# Substitutions in a minibinder against a Streptomyces tautomerase

The binder covered a surface made mostly of loops on a tautomerase from Streptomyces. It took in the target's N-terminus, a stretch holding a proline and an aspartate, an arginine-rich patch and the C-terminal tail. All structures were computed, and every change in binding reflects how a structure prediction model rated the variant's interface, with nothing measured.

Target sequence: MPFVRIDAHGTDSDRLDALGRAVHQALVETLGIPPGDRFTVLTGHDGTRSALRWGDYPGIHRDEGIVFVGITLRSGRTTERKQALYRRVAELAESYAGTEPRNVFVTLTENACADWSLGHGLAQYVS

Starting design, 90 residues: GADLPPPEAIARWSERAAETDFVGIRIVQGPDGELSLVNVDEGKPIRLDFAETLAPKMIEFFADDPALVALLRRVLPDVRRALRRERRRR

Here is the predicted structure of the unmutated complex.
Amino acid sequence: MPFVRIDAHGTDSDRLDALGRAVHQALVETLGIPPGDRFTVLTGHDGTRSALRWGDYPGIHRDEGIVFVGITLRSGRTTERKQALYRRVAELAESYAGTEPRNVFVTLTENACADWSLGHGLAQYVS
Amino acid sequence: GADLPPPEAIARWSERAAETDFVGIRIVQGPDGELSLVNVDEGKPIRLDFAETLAPKMIEFFADDPALVALLRRVLPDVRRALRRERRRR
């Protein structure tokens, strides 16, 4: 079960929701996430006091359309599956939200079963 | 087939689960033949109350795979029995 954070410029809730749907659908298709398992934080920045900063490394010219996607999940996925995830996130972000692929910035953070408490102060994956 | 023997079915689970959200969850057969859900990080059972909710979700997810459905349908009663035993000890 992944946990997703999305940060983008603008406060249009429809566009933020579309970005969230894009990432979730990509996770379902490429990493076999059950469709009902969606845990996402969506944050819009209004541009008057924006905290978003970006550069052009490694030669990618991003602009105000920048979308930062942070995904945390348990380890075990192959490099090929991760690559498929990144491609699919970019495709669906463009399709659902109009975000150009050059503006889609994804990080994936893997952890262990013991690193999750899904509620009640319990580590559900550990006895 | 849909009714693979437990060792073959368990191997199939490991292969199929690796490409899904159930990566890192193994099915282990104990000395009495009882099946359980185990986290691979430490080789320890997951919580039994969580296993009881997770097994039906796995069945739903793998509904198009009769061999895995058959295996998971054997896991669920074993988990429920283990959970009842755990609750009686308290």

Each step made its substitutions on the running best and was compared with it.

## Step 1: E to I at position 42, I to F at position 46

The binder's E42 grazed the target's A114 and V126, and its I46 rested on Y125. Predicted binding was much weaker, and the model could not place the binder with confidence. An aromatic ring may have crowded the target's tail, though the lost charge at 42 could also have mattered.

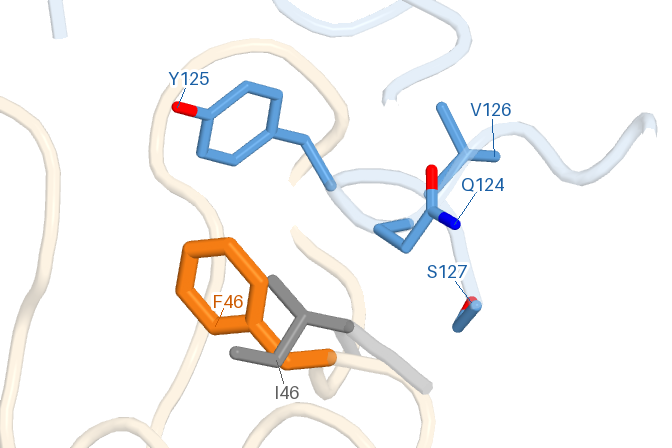
I to F at position 46 beside the target's Q124 to S127, with the old side chain gray, the new one orange and target residues blue. Dashes in these pictures mark polar contacts in a single prediction; the description keeps to bonds found in a majority of the models.

## Step 2: R to T at position 47, F to V at position 61

The binder's R47 lay against the target's L122 and Q124, while F61 covered G32 and P34. The pair weakened predicted binding. T47 touched S127 instead, V61 kept only P34, and the binder's D41 stopped packing on A112 and C113. Both smaller side chains probably covered too little surface.

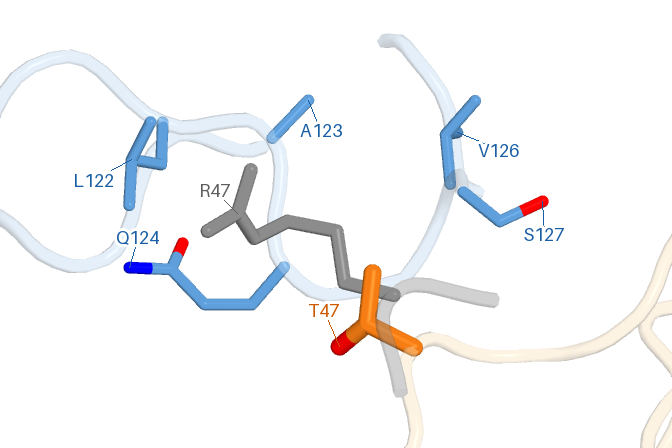
R to T at position 47 near the target's L122, Q124 and S127.

## Step 3: T to Y at position 20, V to G at position 23

In the loop after the binder's first helix, T20 touched the target's G32 and hydrogen-bonded through its backbone to R77. V23 lay on G76 and R77, with a backbone hydrogen bond to R74. Predicted binding fell steeply, leaving no reliable pose. Tyrosine may have been too bulky, and glycine may have loosened the loop.

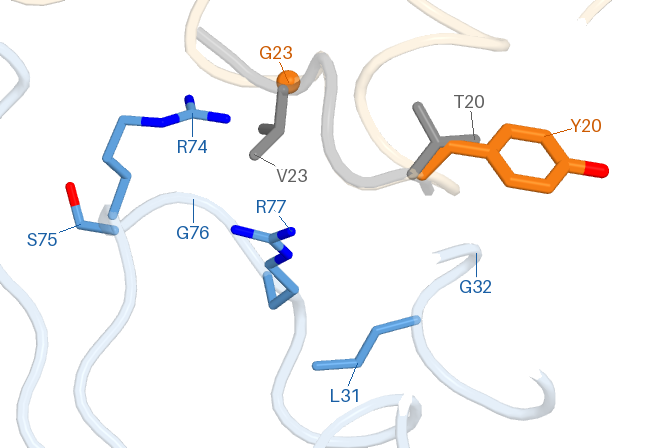
T to Y at position 20 and V to G at position 23, with the target's G32 and R74 to R77.

## Step 4: A to V at position 18, E to I at position 19

The binder's A18 brushed the target's G76 and R77, and E19 formed a salt bridge with R81. The variant was predicted to bind far more weakly, and its placement was uncertain. Isoleucine cannot pair with arginine, and two beta-branched residues may also have strained the binder's helix.

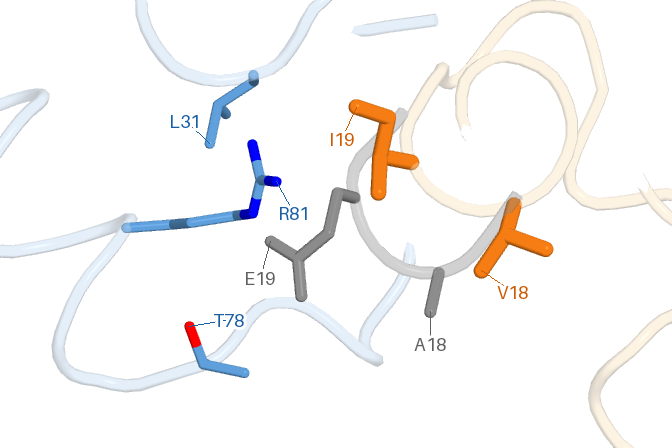
E to I at position 19 and A to V at position 18, near the target's L31, T78 and R81.

## Step 5: G to R at position 24, E to A at position 60

The binder's G24 made only glancing contact with the target's R74 and C113, and E60 had no steady partner. Predicted binding was stronger, and this variant became the running best.

R24 packed on the target's S75, while A60 stayed off the interface. The binder's D21 gained a salt bridge with R74, and R47 reached S127. In exchange, T20 left G32, V23 lost its backbone bond to R74, and I25 eased off Y125. Replacing a flexible glycine may have settled the loop in a shape that favored the salt bridge, but neither substitution was tested alone.

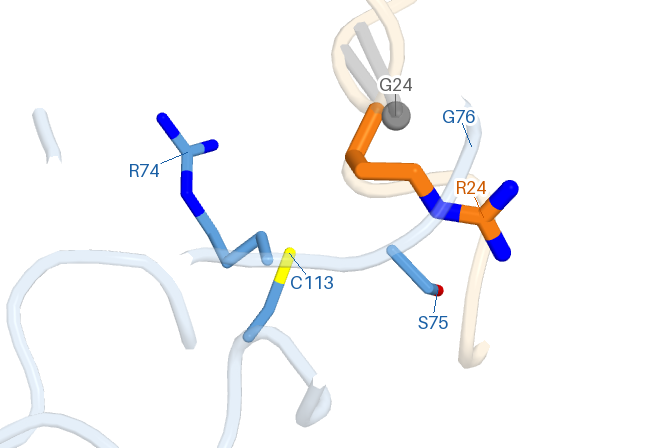
G to R at position 24 beside the target's R74, S75, G76 and C113.

## Step 6: E to K at position 42, I to K at position 46

The binder's E42 still skimmed the target's A114 and V126, and I46 still sat on Y125. With the lysines, predicted binding was far weaker and no dependable pose emerged. A charged amine probably suited the tyrosine ring less than a compact aliphatic group did. As in step 1, however, the acid at 42 was lost too.

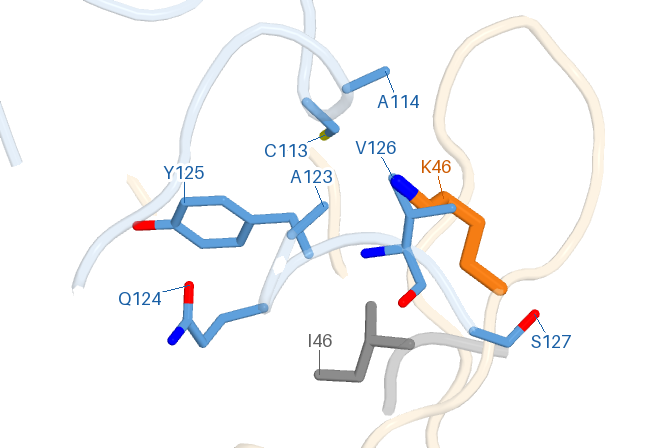
I to K at position 46, laid onto the earlier design's pose, near the target's A114 and Y125.

## Step 7: D to V at position 21, F to M at position 61

The binder's D21 paired with the target's R74, hydrogen-bonded to the backbones of M1 and G32, and packed on I33 and P34, close to the like charge of D37. F61 lay on G32 and P34. Much weaker predicted binding followed, without a trustworthy pose. Valine could replace none of the carboxylate's polar bonds, a likely cost, while methionine's share was unknown.

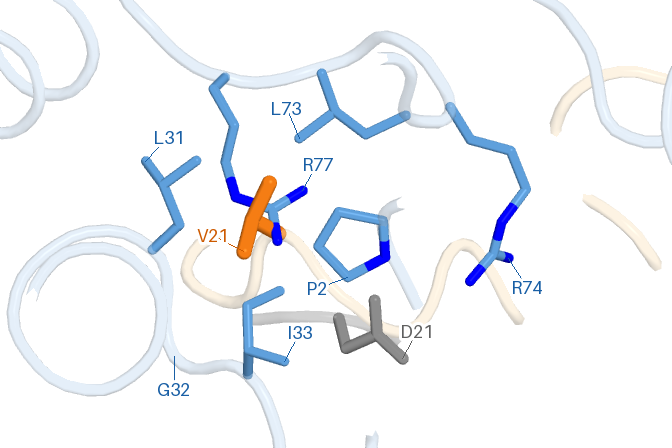
D to V at position 21, laid onto the earlier design's pose, among the target's G32, I33 and R74.

## Step 8: T to N at position 20, R to N at position 47

The binder's T20 made a backbone hydrogen bond to the target's R77, and R47 stretched across L122, Q124 and S127. Predicted binding dropped sharply, and the model found no convincing arrangement. Asparagine, like threonine earlier, probably lacked the reach needed at 47. At 20, it may have altered the loop's shape.

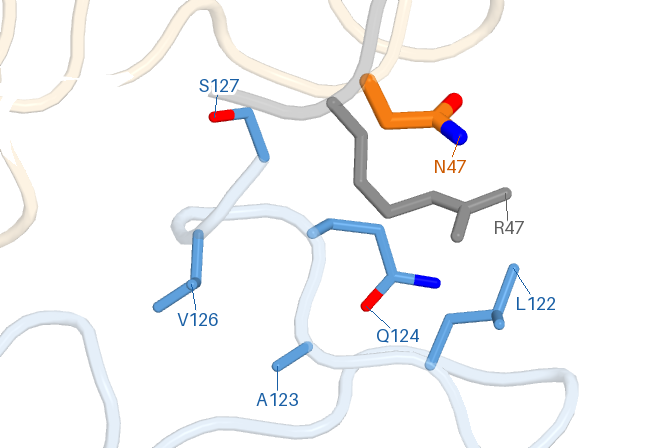
R to N at position 47 near the target's L122, Q124 and S127.

## Step 9: F to Y at position 50, F to I at position 61

Both phenylalanines belonged to the binder's second helix, F50 on the target's Q124 and Y125, and F61 on G32 and P34. The substitutions left predicted binding much weaker and the pose unresolved. The added hydroxyl at 50 may have lacked room or a partner, and isoleucine offered no flat face to the proline.

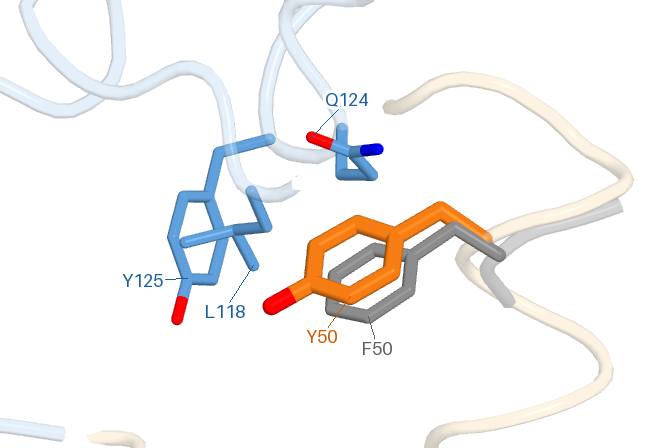
F to Y at position 50, laid onto the earlier design's pose, with the target's L118, Q124 and Y125.

## Step 10: A to M at position 18, D to E at position 21

The binder's A18 just reached the target's G76, while D21 sat among M1, G32, I33, P34 and R74. Binding was predicted to be far weaker, with no credible placement. Glutamate kept the charge but added length, so this pocket may need aspartate's exact reach. The larger residue at 18 could also have interfered.

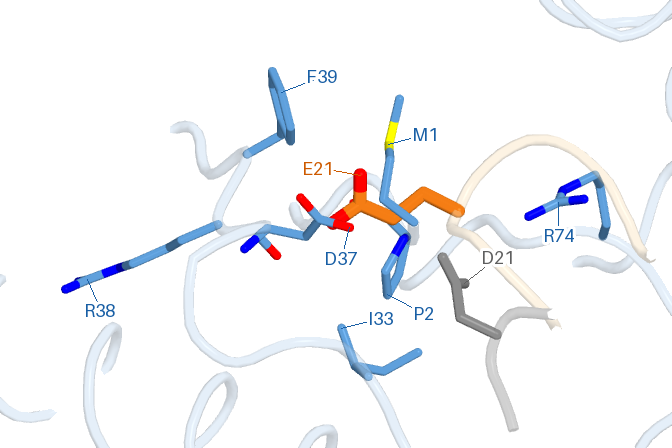
D to E at position 21, laid onto the earlier design's pose, near the target's M1, D37 and R74.

## Step 11: V to G at position 23, R to F at position 24

The binder's V23 rested on the target's G76, and R24 on S75. Predicted binding came out weaker. G23 made no lasting contact, whereas F24 packed on R74, C113 and Y125. The binder's F22 settled onto P34, but E19 lost its salt bridge with R81.

The new packing apparently did not repay those losses. Because a pose survived with G23 here, the tyrosine at 20 probably contributed to the larger drop in step 3.

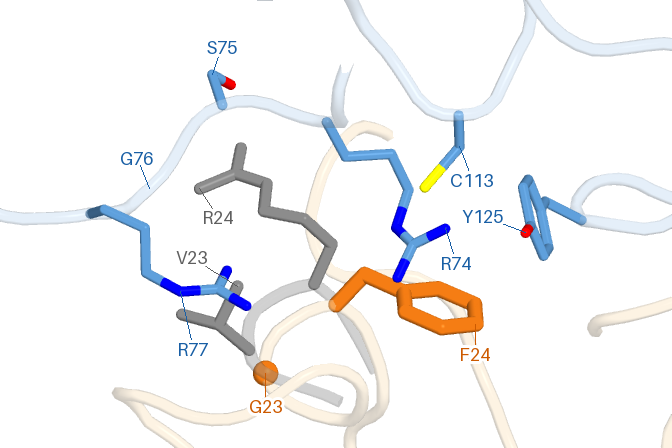
R to F at position 24 and V to G at position 23, with the target's R74 to R77, C113 and Y125.

## Step 12: A to V at position 18, E to D at position 19

The binder's A18 lightly touched the target's G76, and E19 was paired with R81. This combination greatly weakened predicted binding and gave no secure pose. Aspartate may have been too short to reach the arginine, although valine at 18, shared with step 4, was another possible cause.

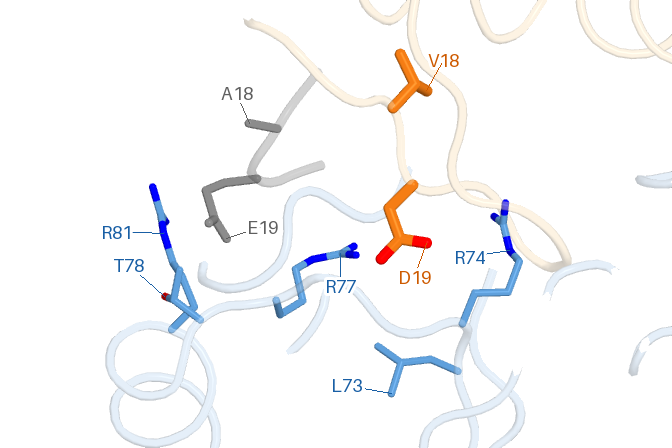
E to D at position 19 and A to V at position 18, laid onto the earlier design's pose, near the target's R77 and R81.

## Step 13: E to D at position 19, I to A at position 25

The binder's E19 held its salt bridge to the target's R81, and I25, in the first strand, grazed R74 and Y125. Predicted binding was much weaker, and the binder's position was uncertain. Seeing this without valine at 18 added to the case for glutamate's length, though trimming I25 might have loosened the binder's fold.

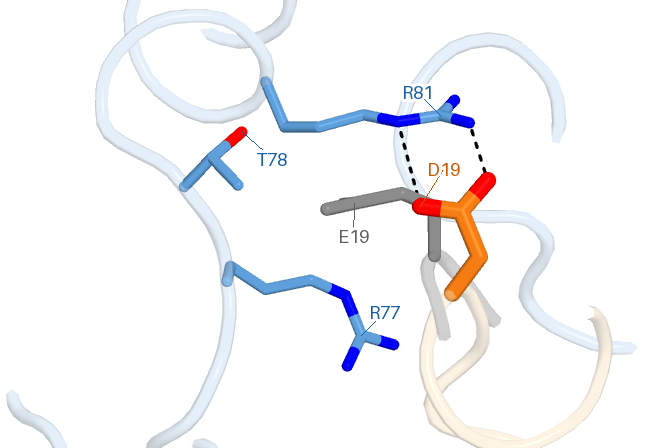
E to D at position 19 with the target's R77, T78 and R81.

## Step 14: D to N at position 3, F to W at position 22

The binder's D3 had no regular contact with the target, and F22 only brushed P34. Predicted binding grew stronger, making this the running best. W22 packed on the target's P34, N3 remained out of contact, and the binder's R47 let go of S127. Prolines stack well on aromatic rings, so the broader indole plausibly helped, although its effect was not separated from that of N3.

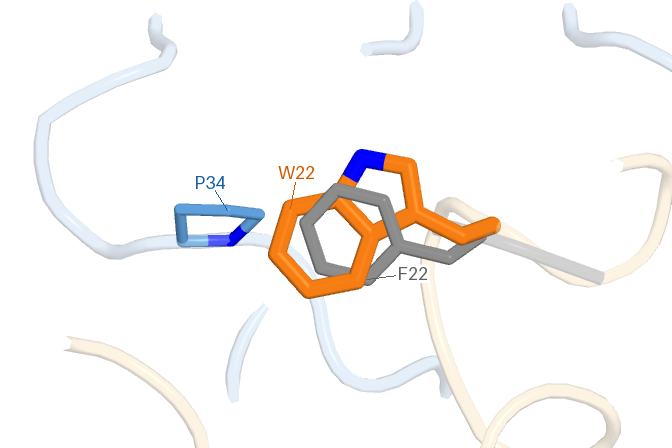
F to W at position 22 beside the target's P34.

## Step 15: K to Y at position 57, P to A at position 77

The binder's K57 lay on the target's P34 and formed a salt bridge with D37. P77, in the binder's third helix, made no steady contact. The result was far weaker predicted binding.

Y57 packed on P34 and D37 and hydrogen-bonded to D37, A77 stayed clear, and the binder's D21 gained packing on M1. Losing lysine's charge may have exposed repulsion between the binder's D21 and the target's D37. An indirect effect of removing the proline could not be excluded.

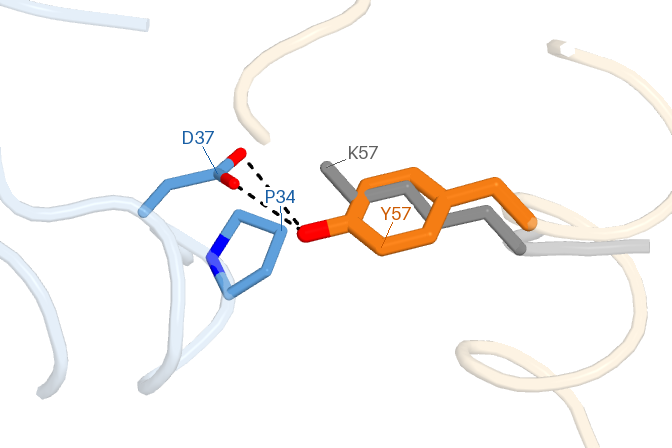
K to Y at position 57 beside the target's P34 and D37.

## Step 16: D to K at position 41, K to P at position 57

The binder's D41 packed on the target's A112 and C113 and hydrogen-bonded to the backbone of C113. K57 was paired with D37. Predicted binding weakened greatly, and no pose could be trusted. Lysine cannot accept a hydrogen bond as aspartate does, while proline removed the charge at 57 and probably disturbed the helix.

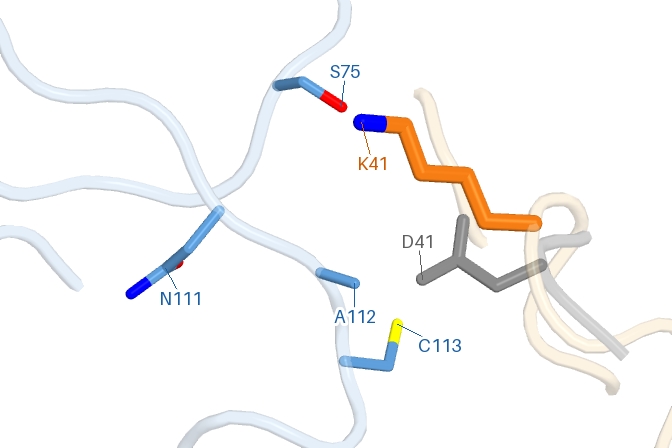
D to K at position 41, laid onto the earlier design's pose, near the target's A112 and C113.

## The final design

The best design overall came from step 14. It carried G to R at position 24 and E to A at position 60, then D to N at position 3 and F to W at position 22. Its predicted binding was far stronger than the starting design's, and its interface was modelled with confidence.

Final sequence: GANLPPPEAIARWSERAAETDWVRIRIVQGPDGELSLVNVDEGKPIRLDFAETLAPKMIAFFADDPALVALLRRVLPDVRRALRRERRRR

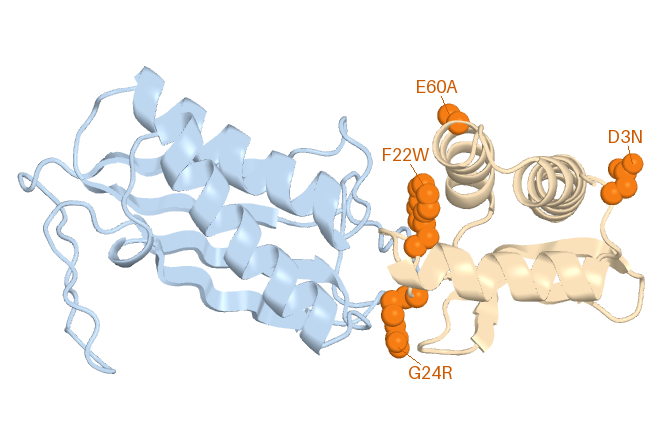
The final complex, with the target pale blue, the binder pale orange and side chains differing from the start shown as orange spheres.

## What this target wants from a binder

Substitutions came in pairs, so these preferences are inferences. The predictions favored a close-fitting binder loop, with E19 reaching the target's R81 and D21 lodged between M1 and R74. T20, V23 and R24 lined the target's S75 to R77. Around the target's P34, they favored the binder's aromatic W22 and F61, with a positive K57 facing D37.

Along the target's C-terminal region, they favored the binder's D41 at C113, aliphatic I46 and aromatic F50 on Y125, and a long R47 across L122 and Q124. The binder's N39 and P45, never varied, hydrogen-bonded to the tail's backbone.

The predictions argued against changing the length or charge of the acids at 19 and 21, enlarging 18 or 20, shortening 47, giving up the ring at 61 or removing the charge at 57. Additional contacts did not ensure stronger predicted binding when a salt bridge was lost along the way.